Scientist: The target is a DUF4143 domain-containing protein, possibly just one domain of it, and the binder is a nanobody.

Target sequence: MTEQPLRTGDASSLHMRLSALSNLLGGVRYRYASEEKLHAVMAGLMREAGHAFEHEYRLDQHNRADFWLDGLVIEVKVDGSIGDAMRQVERYIGLPQVRGVLLAGTPSWASTPLLKRPAFHGKPFHMVRLQRQAL

Starting nanobody: QVQLQESGGGLVQPGGSLRLSCAASGSSFTFLSAGWYRQTPGNQRELVATILAGGATKYADSLKGRFTISRENAENTVYLQMNSLKPEDTAIYYCKYRVIGDDGKEYDYWGQGTQVTVSS

Here is the predicted structure of the unmutated complex.
């Protein structure tokens, strides 16, 4: 990508932020007994890496992001279909305050190459697989 | 409870090298980060180096590339390789782990410290 300094909010900067989050969150194996504890590990990783975020952030009356990072949504999926997950991503992308989305999933479909870096109407989208370590 | 065992300290001449180790044992946990700190009498502990679960590292600027932090996942051990040691590196070195336990809560664990003495 370009070596020029990028401003927060530029599409290239947003892709870089999503890529950094994807590498961070996808680079470890998770130990957890519940989805709540999975979120706690993800929050811990992001906090230790210096990311500012809100957990369970209400975007509007009908939408709540699992994690919100200054315009970026991280949506966590532990089950369900890729189709349902992508419909939810499309809903986030439709919100004016949302500038990009990271879909983080434990199901194997989260590793699908075809969904790694599609752009939704110019808003960056990344997907990462969250691998579980047995308790 | 997680226990940390530091080792590798001692007396060394200026220009020499030491490798500190910090092995974690006890209860299962999810590793978030680890770091090395050092302290001289009458001063606060100062950060030397940190390493994150994903492998990213940070160092105090004053080290000028002389120290390297690394982690061996299979052994739950973090290392500090110290090269080109100077008398001002003389201090007690402490390791710290930050982890998430099976209860989902974050915990800090500290080692008891290992003395590094660089004689002039």

Where does the nanobody sit?

Colleague: On a helical surface and a neighboring loop. With each chain numbered sequentially, not by an antibody scheme, the target offers a nonpolar patch around Val41, Gly44 and Leu45, bordered by charged residues including Arg31, Lys37, Arg47 and Glu48. All the structures and binding outcomes we discuss come from computation, not measurement.

Scientist: The first trial puts serine in place of Thr30, in the nanobody's CDR1. What happens?

Colleague: The replacement is expected to enhance affinity, and this design becomes the incumbent, the best so far and the base for further changes. Threonine rests against the target's Val41. Serine keeps that contact and adds a hydrogen bond to the backbone of target Arg31. Shedding the methyl group may free the hydroxyl to turn toward the loop.

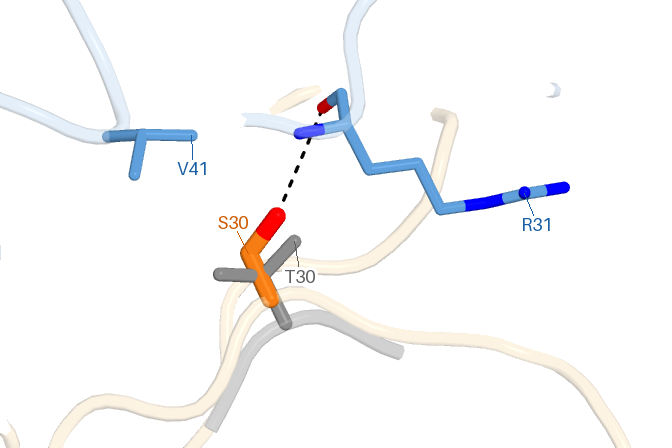
Serine in place of Thr30 near target Arg31 and Val41, with the old side chain gray, the new one orange and the target residues blue. The close-ups each come from a single predicted structure, whose polar contacts are dashed; some don't hold up in repeat predictions, and the text doesn't count them.

Scientist: What about glycine in place of that Ser30?

Colleague: It is predicted to destabilize the complex greatly, so serine stays. Without a side chain, the position loses its hold on target Arg31 and Val41. The nanobody shifts, parting its Leu32 from target Glu48 and breaking its Asp102 salt bridge to Arg31. Serine probably helps locate the whole loop.

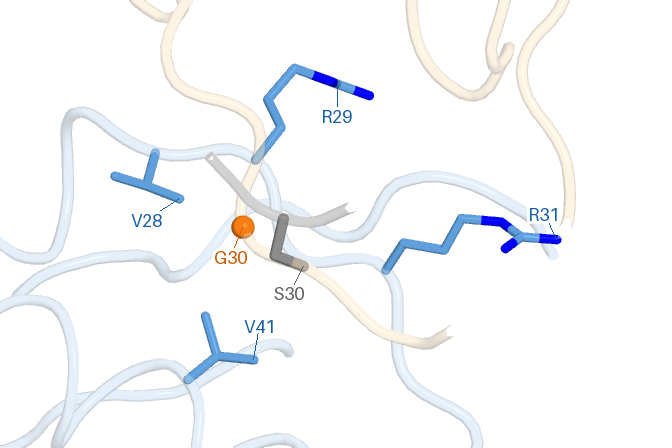
Glycine in place of Ser30, with target Arg31 and Val41.

Scientist: In CDR2, how does threonine in place of Leu52 fare?

Colleague: A sharp reduction in affinity is expected, and the incumbent stands. Leucine lies against the target's Glu48 and Ala49, whereas threonine finds no lasting partner. The binder moves, and its Arg98 stops packing against Glu48. The shorter side chain seems unable to reach the helix.

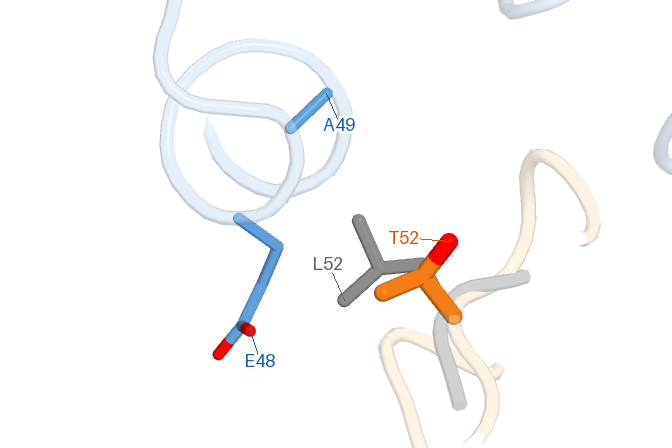
Threonine in place of Leu52, beside target Glu48 and Ala49.

Scientist: And lysine in place of Asp102, in CDR3?

Colleague: That is predicted to destabilize the complex severely, so it is dropped. Aspartate forms a salt bridge with target Arg31, and its backbone hydrogen-bonds to target Lys37. With lysine, the nanobody cannot be placed reliably. A positive charge between those basic residues is plausibly repelled.

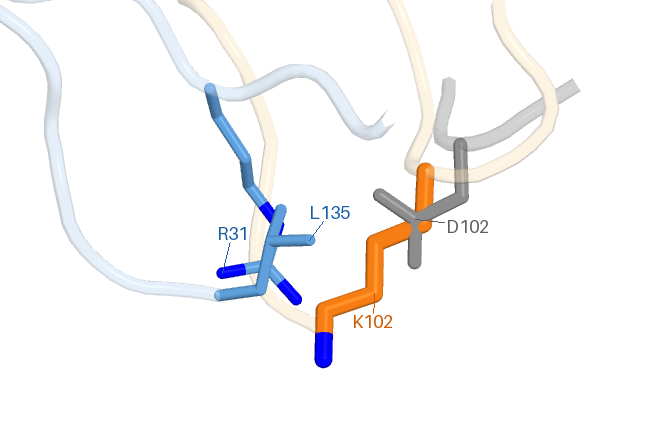
Lysine in place of Asp102, overlaid on the incumbent's pose, with target Arg31 and Leu135.

Scientist: Back in CDR1, what does tyrosine in place of Phe29 do?

Colleague: It is predicted to stabilize the complex, and Tyr29 joins the incumbent. Tyrosine adds a hydroxyl to the ring, but both residues only graze the target's Arg31, so the contacts do not explain the gain.

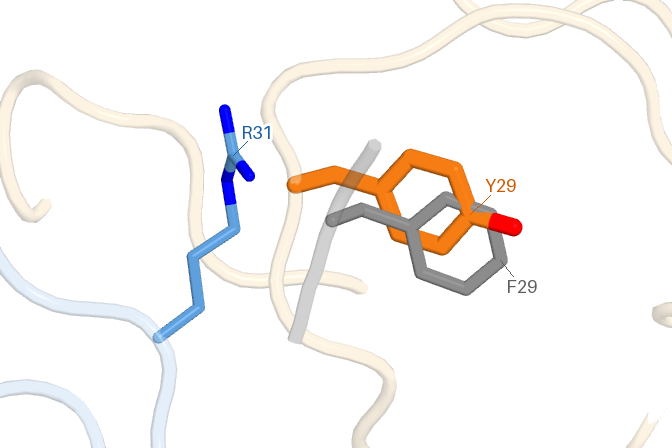
Tyrosine in place of Phe29, near target Arg31.

Scientist: The next trial combines arginine in place of Tyr29 with threonine in place of Ser30. What is the result?

Colleague: Together they are expected to reduce affinity substantially, and neither is kept. Arginine gives up the light touch on target Arg31, while threonine retains target Val41 but lacks serine's hydrogen bond. The binder's Leu32 and Arg98 also lose their packing against target Glu48. Undoing the earlier serine gain probably contributes, though the cost cannot be divided between the replacements.

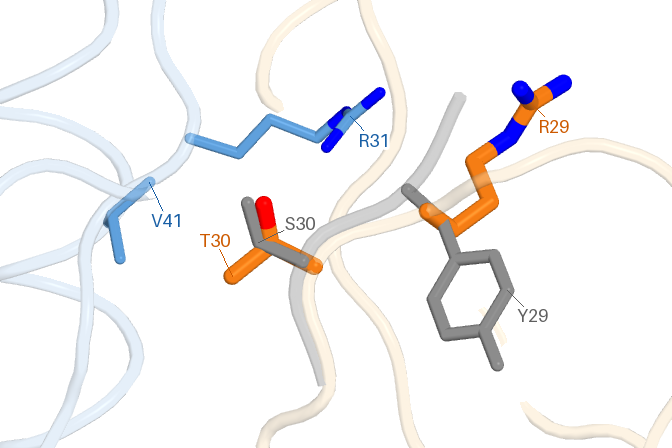
Arginine in place of Tyr29 and threonine in place of Ser30, with target Arg31 and Val41.

Scientist: What if CDR3 has threonine in place of Asp102?

Colleague: The prediction is reduced affinity, so aspartate remains. Threonine nestles against the target's Arg31, Tyr32 and Leu135, but the salt bridge and the backbone hydrogen bond to Lys37 disappear, as does a hydrogen bond from binder Ser28 to Arg31. Neutral packing apparently cannot repay those losses, although it costs less than reversing the charge.

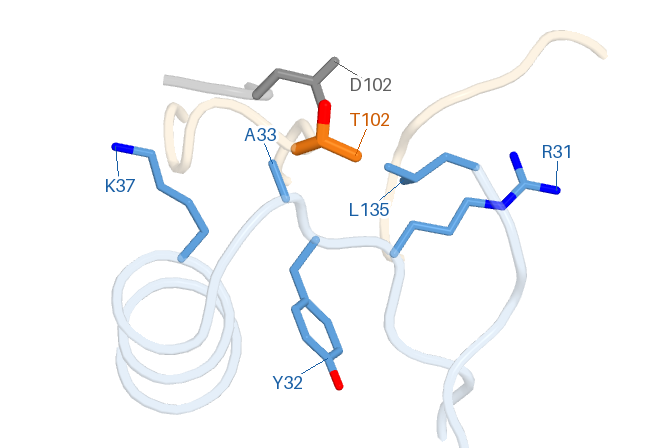
Threonine in place of Asp102, among target Arg31, Tyr32, Lys37 and Leu135.

Scientist: How about phenylalanine in place of Leu32 in CDR1, with leucine in place of Ala53 in CDR2?

Colleague: This pair is predicted to destabilize the complex markedly and is set aside. Phenylalanine meets the same target residues as Leu32, namely Gly44, Leu45 and Glu48, and Leu53 presses on target Val28 and Leu45, which alanine only brushes. Yet binder Ser28 and Asp102 lose their hydrogen bonds to Arg31 and Lys37, and Ser30 leaves Val41. Extra bulk at either position may pry the neighboring contacts apart.

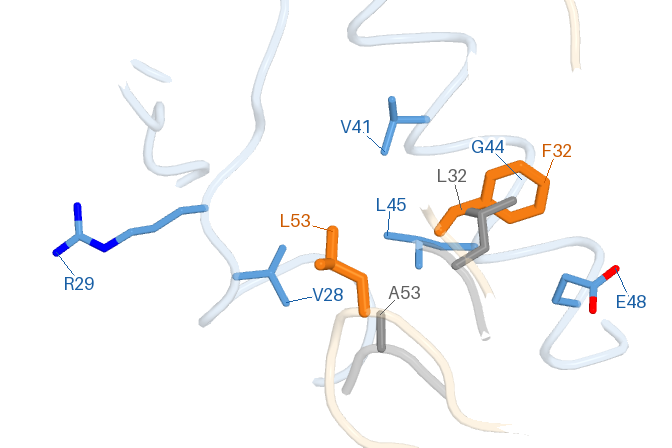
Phenylalanine in place of Leu32 and leucine in place of Ala53, with target Val28, Gly44, Leu45 and Glu48.

Scientist: Suppose CDR1 takes tryptophan in place of Tyr29 and asparagine in place of Ser33.

Colleague: That is expected to reduce affinity greatly, leaving the incumbent unchanged. Tryptophan merely skims the target's Arg31 and Gln133. Asparagine hydrogen-bonds to target Glu48 as serine does, but without serine's close packing. Binder Leu52 and Arg98 stop packing there too, and Ser28 loses its bond to Arg31. The fit around Glu48 seems to loosen, though either replacement could be responsible.

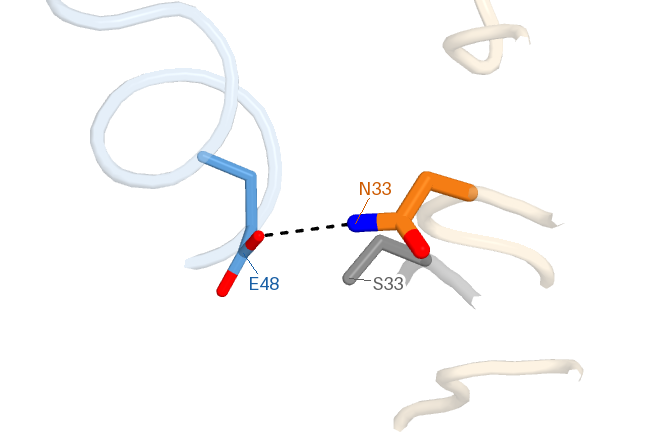
Asparagine in place of Ser33, beside target Glu48.

Scientist: What follows from aspartate in place of Arg98, in CDR3?

Colleague: Strong destabilization is predicted, so arginine stays. Arg98 lies along the target's Glu48 and forms a salt bridge with it, whereas the variant has no dependable binding arrangement. Aspartate would face a like charge, and binder Glu106 is already near Glu48, making repulsion a likely cause.

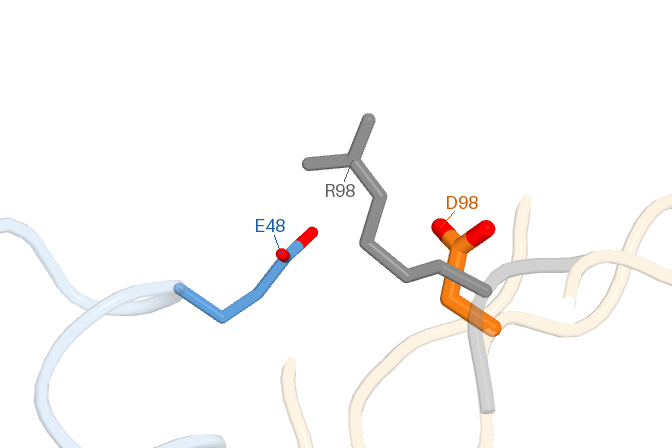
Aspartate in place of Arg98, with target Glu48.

Scientist: Also in CDR3, what of valine in place of Ile100 together with valine in place of Gly104?

Colleague: The combination is expected to enhance affinity, and both enter the incumbent. Ile100 contacts target Val41, while Val100 fits against Lys37, Ala40 and Val41. Gly104 hardly reaches Lys37 and Ala40, while Val104 leans on target Glu36 and Lys37. Elsewhere, binder Leu32 trades Glu48 for Val41, and the hydrogen bonds from Ser28 to Arg31 and from Asp102 to Lys37 go. Broader packing along the helix probably outweighs those losses, but neither valine can be credited alone.

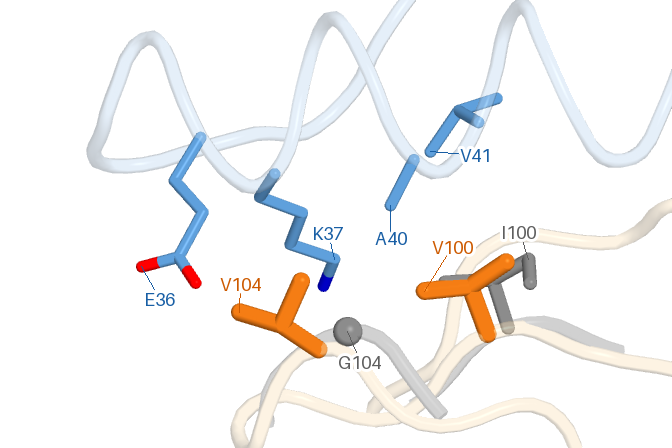
Valines in place of Ile100 and Gly104, with target Glu36, Lys37, Ala40 and Val41.

Scientist: And tyrosines in place of both Ser30 and Ser33 in CDR1?

Colleague: They are predicted to destabilize the complex heavily, and the serines are retained. Ser30 hydrogen-bonds to the target's Arg31 backbone, and Ser33 bonds to and packs against target Glu48. With the tyrosines, no trustworthy pose emerges. One or both sites may lack room for a ring.

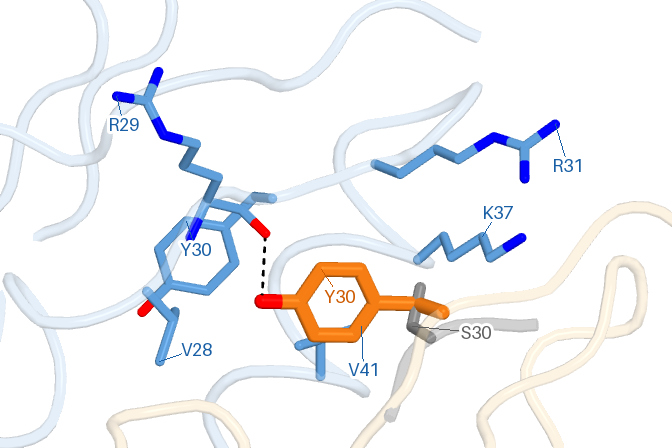
Tyrosine in place of Ser30, near target Arg31, Lys37 and Val41.

Scientist: What does arginine in place of Ser30 do on its own?

Colleague: Affinity is expected to fall steeply, so serine stays again. The nanobody's placement becomes uncertain, leaving no clear substitute for serine's bond to the target backbone. A long, positive side chain probably suits neither the space nor the charge near target Arg31 and Lys37.

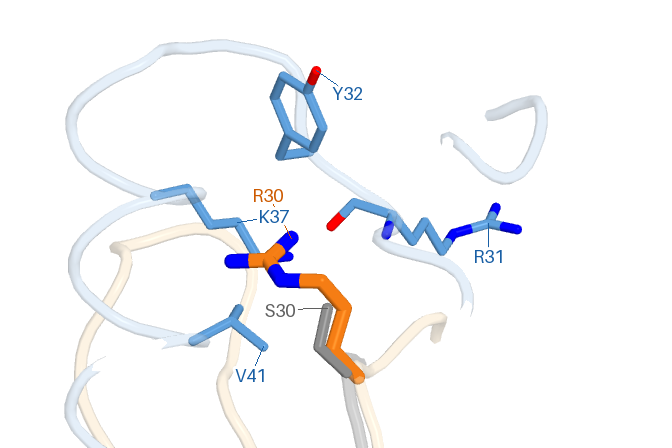
Arginine in place of Ser30, overlaid on the incumbent's pose, with target Arg31, Tyr32, Lys37 and Val41.

Scientist: Consider aspartate in place of Leu32 in CDR1, plus glutamate in place of Gly54 in CDR2.

Colleague: This trial is predicted to destabilize the complex greatly, and the incumbent holds. Leu32 covers the target's Val41, Gly44 and Leu45, and Gly54 sits at the fringe of target Gly27 and Val28. The variant has no convincing fit. Burying a carboxylate on the nonpolar patch would be costly, though crowding by glutamate may also matter.

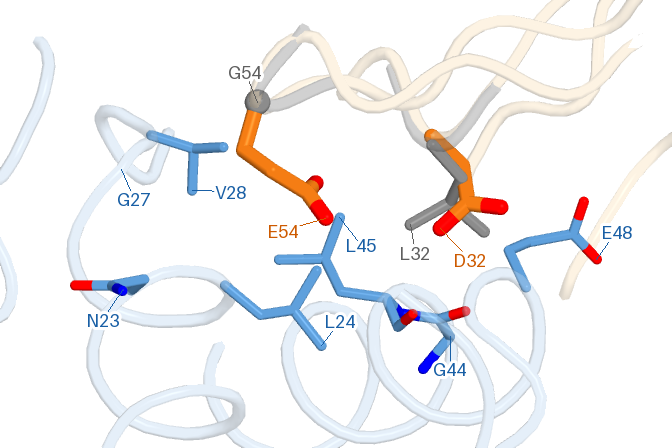
Aspartate in place of Leu32 and glutamate in place of Gly54, overlaid on the incumbent's pose, with target Gly27, Val28, Gly44 and Leu45.

Scientist: How does CDR2 take glutamate in place of Leu52?

Colleague: It is expected to reduce affinity, so leucine is kept. Glutamate still touches target Ala49 but loses Glu48, and binder Arg98 no longer packs against Glu48 either. Its length may preserve some contact that threonine misses, while its charge is probably unwelcome beside another acid.

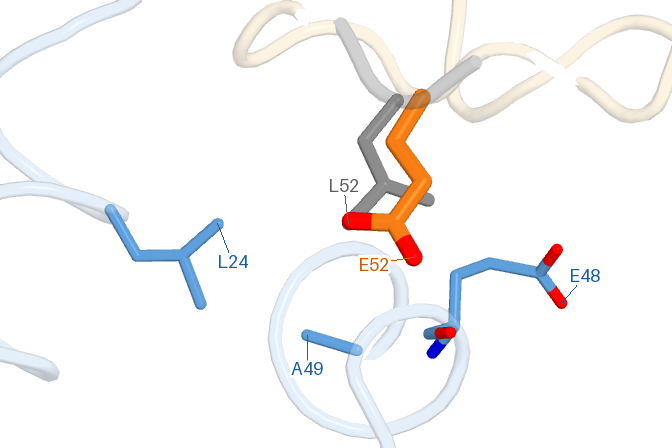
Glutamate in place of Leu52, with target Leu24, Glu48 and Ala49.

Scientist: What about glutamate in place of the binder's Ser30, with asparagine in place of its Arg98?

Colleague: A large destabilization is predicted, and neither carries forward. Glu30 keeps the hydrogen bond to the target's Arg31 backbone, adds a salt bridge to that residue, and packs against Arg31, Lys37 and Val41. Even the backbone of binder Tyr29 gains a bond to Arg31. Asn98 touches and hydrogen-bonds to target Glu48, but cannot supply arginine's salt bridge. That loss may outweigh all the new contacts, although this trial does not isolate it.

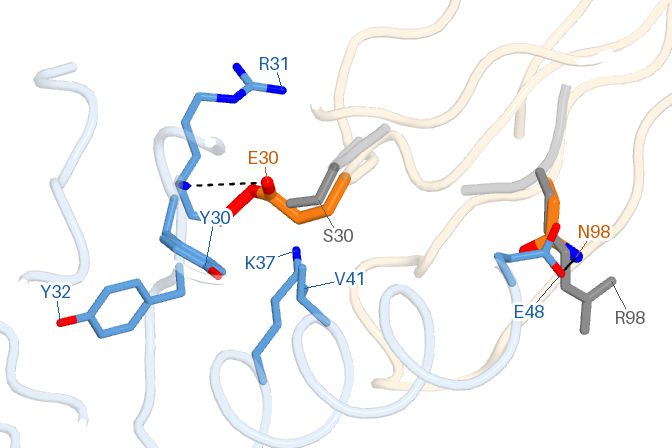
Glutamate in place of Ser30 and asparagine in place of Arg98, with target Arg31, Lys37, Val41 and Glu48.

Scientist: And in CDR3, glutamate in place of Val100 with aspartate in place of Gly101?

Colleague: They are expected to reduce affinity drastically, so the incumbent remains. Val100 sits against the target's Lys37, Ala40 and Val41, and Gly101 just brushes Lys37. The acidic variant yields no reliable pose. Any attraction to the lysine seems insufficient, perhaps because nonpolar packing or glycine's flexibility is sacrificed.

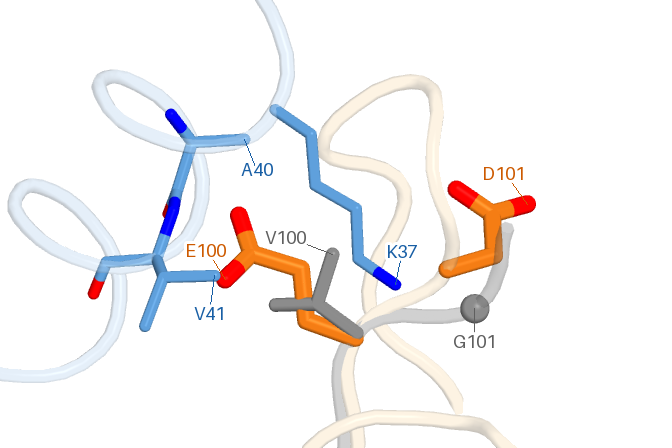
Glutamate in place of Val100 and aspartate in place of Gly101, overlaid on the incumbent's pose, with target Lys37, Ala40 and Val41.

Scientist: Which design is best overall?

Colleague: The one with serine in place of Thr30, tyrosine in place of Phe29, and valines in place of Ile100 and Gly104. Together these are expected to enhance affinity greatly over the start, and the interface is predicted with confidence.

Final nanobody: QVQLQESGGGLVQPGGSLRLSCAASGSSYSFLSAGWYRQTPGNQRELVATILAGGATKYADSLKGRFTISRENAENTVYLQMNSLKPEDTAIYYCKYRVVGDDVKEYDYWGQGTQVTVSS

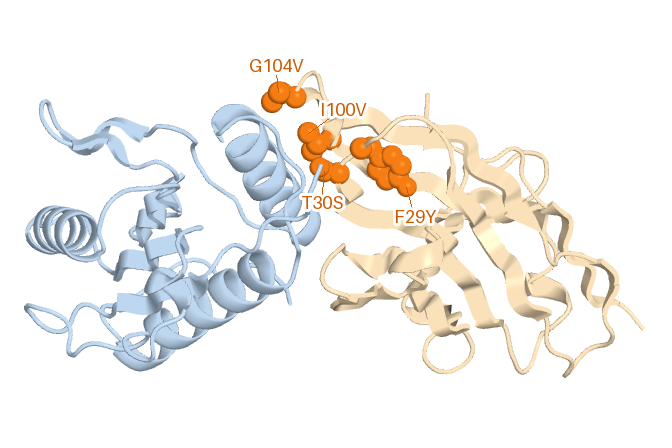
The whole final complex, with the target pale blue, the binder pale orange and the side chains that differ from the start as orange spheres.

Scientist: So what does this target want from a binder?

Colleague: The predictions favor moderately sized aliphatic side chains along the helix: binder Leu32 on Val41, Gly44 and Leu45, Leu52 on Glu48 and Ala49, and Val100 and Val104 around Lys37. They also favor small hydrogen-bonding residues in CDR1, with Ser30 at the target's Arg31 backbone and, less certainly, Ser33 at Glu48. Tyrosine is preferred to phenylalanine at binder position 29, for no evident reason.

Around that core, the favored charges are complementary. Binder Arg98 pairs with target Glu48, and Asp102 pairs with Lys37 in the final design, having earlier paired with Arg31. Binder Glu106 pairs with Arg47, though no trial probes it.

The predictions disfavor removing or reversing the charges at binder positions 98 and 102, putting glycine or a large residue at 30, and making 52 polar. From combined replacements only, they also argue against acids on the nonpolar patch and extra bulk at 32, 33 or 53. New contacts alone do not ensure better predicted affinity, especially when they cost a salt bridge.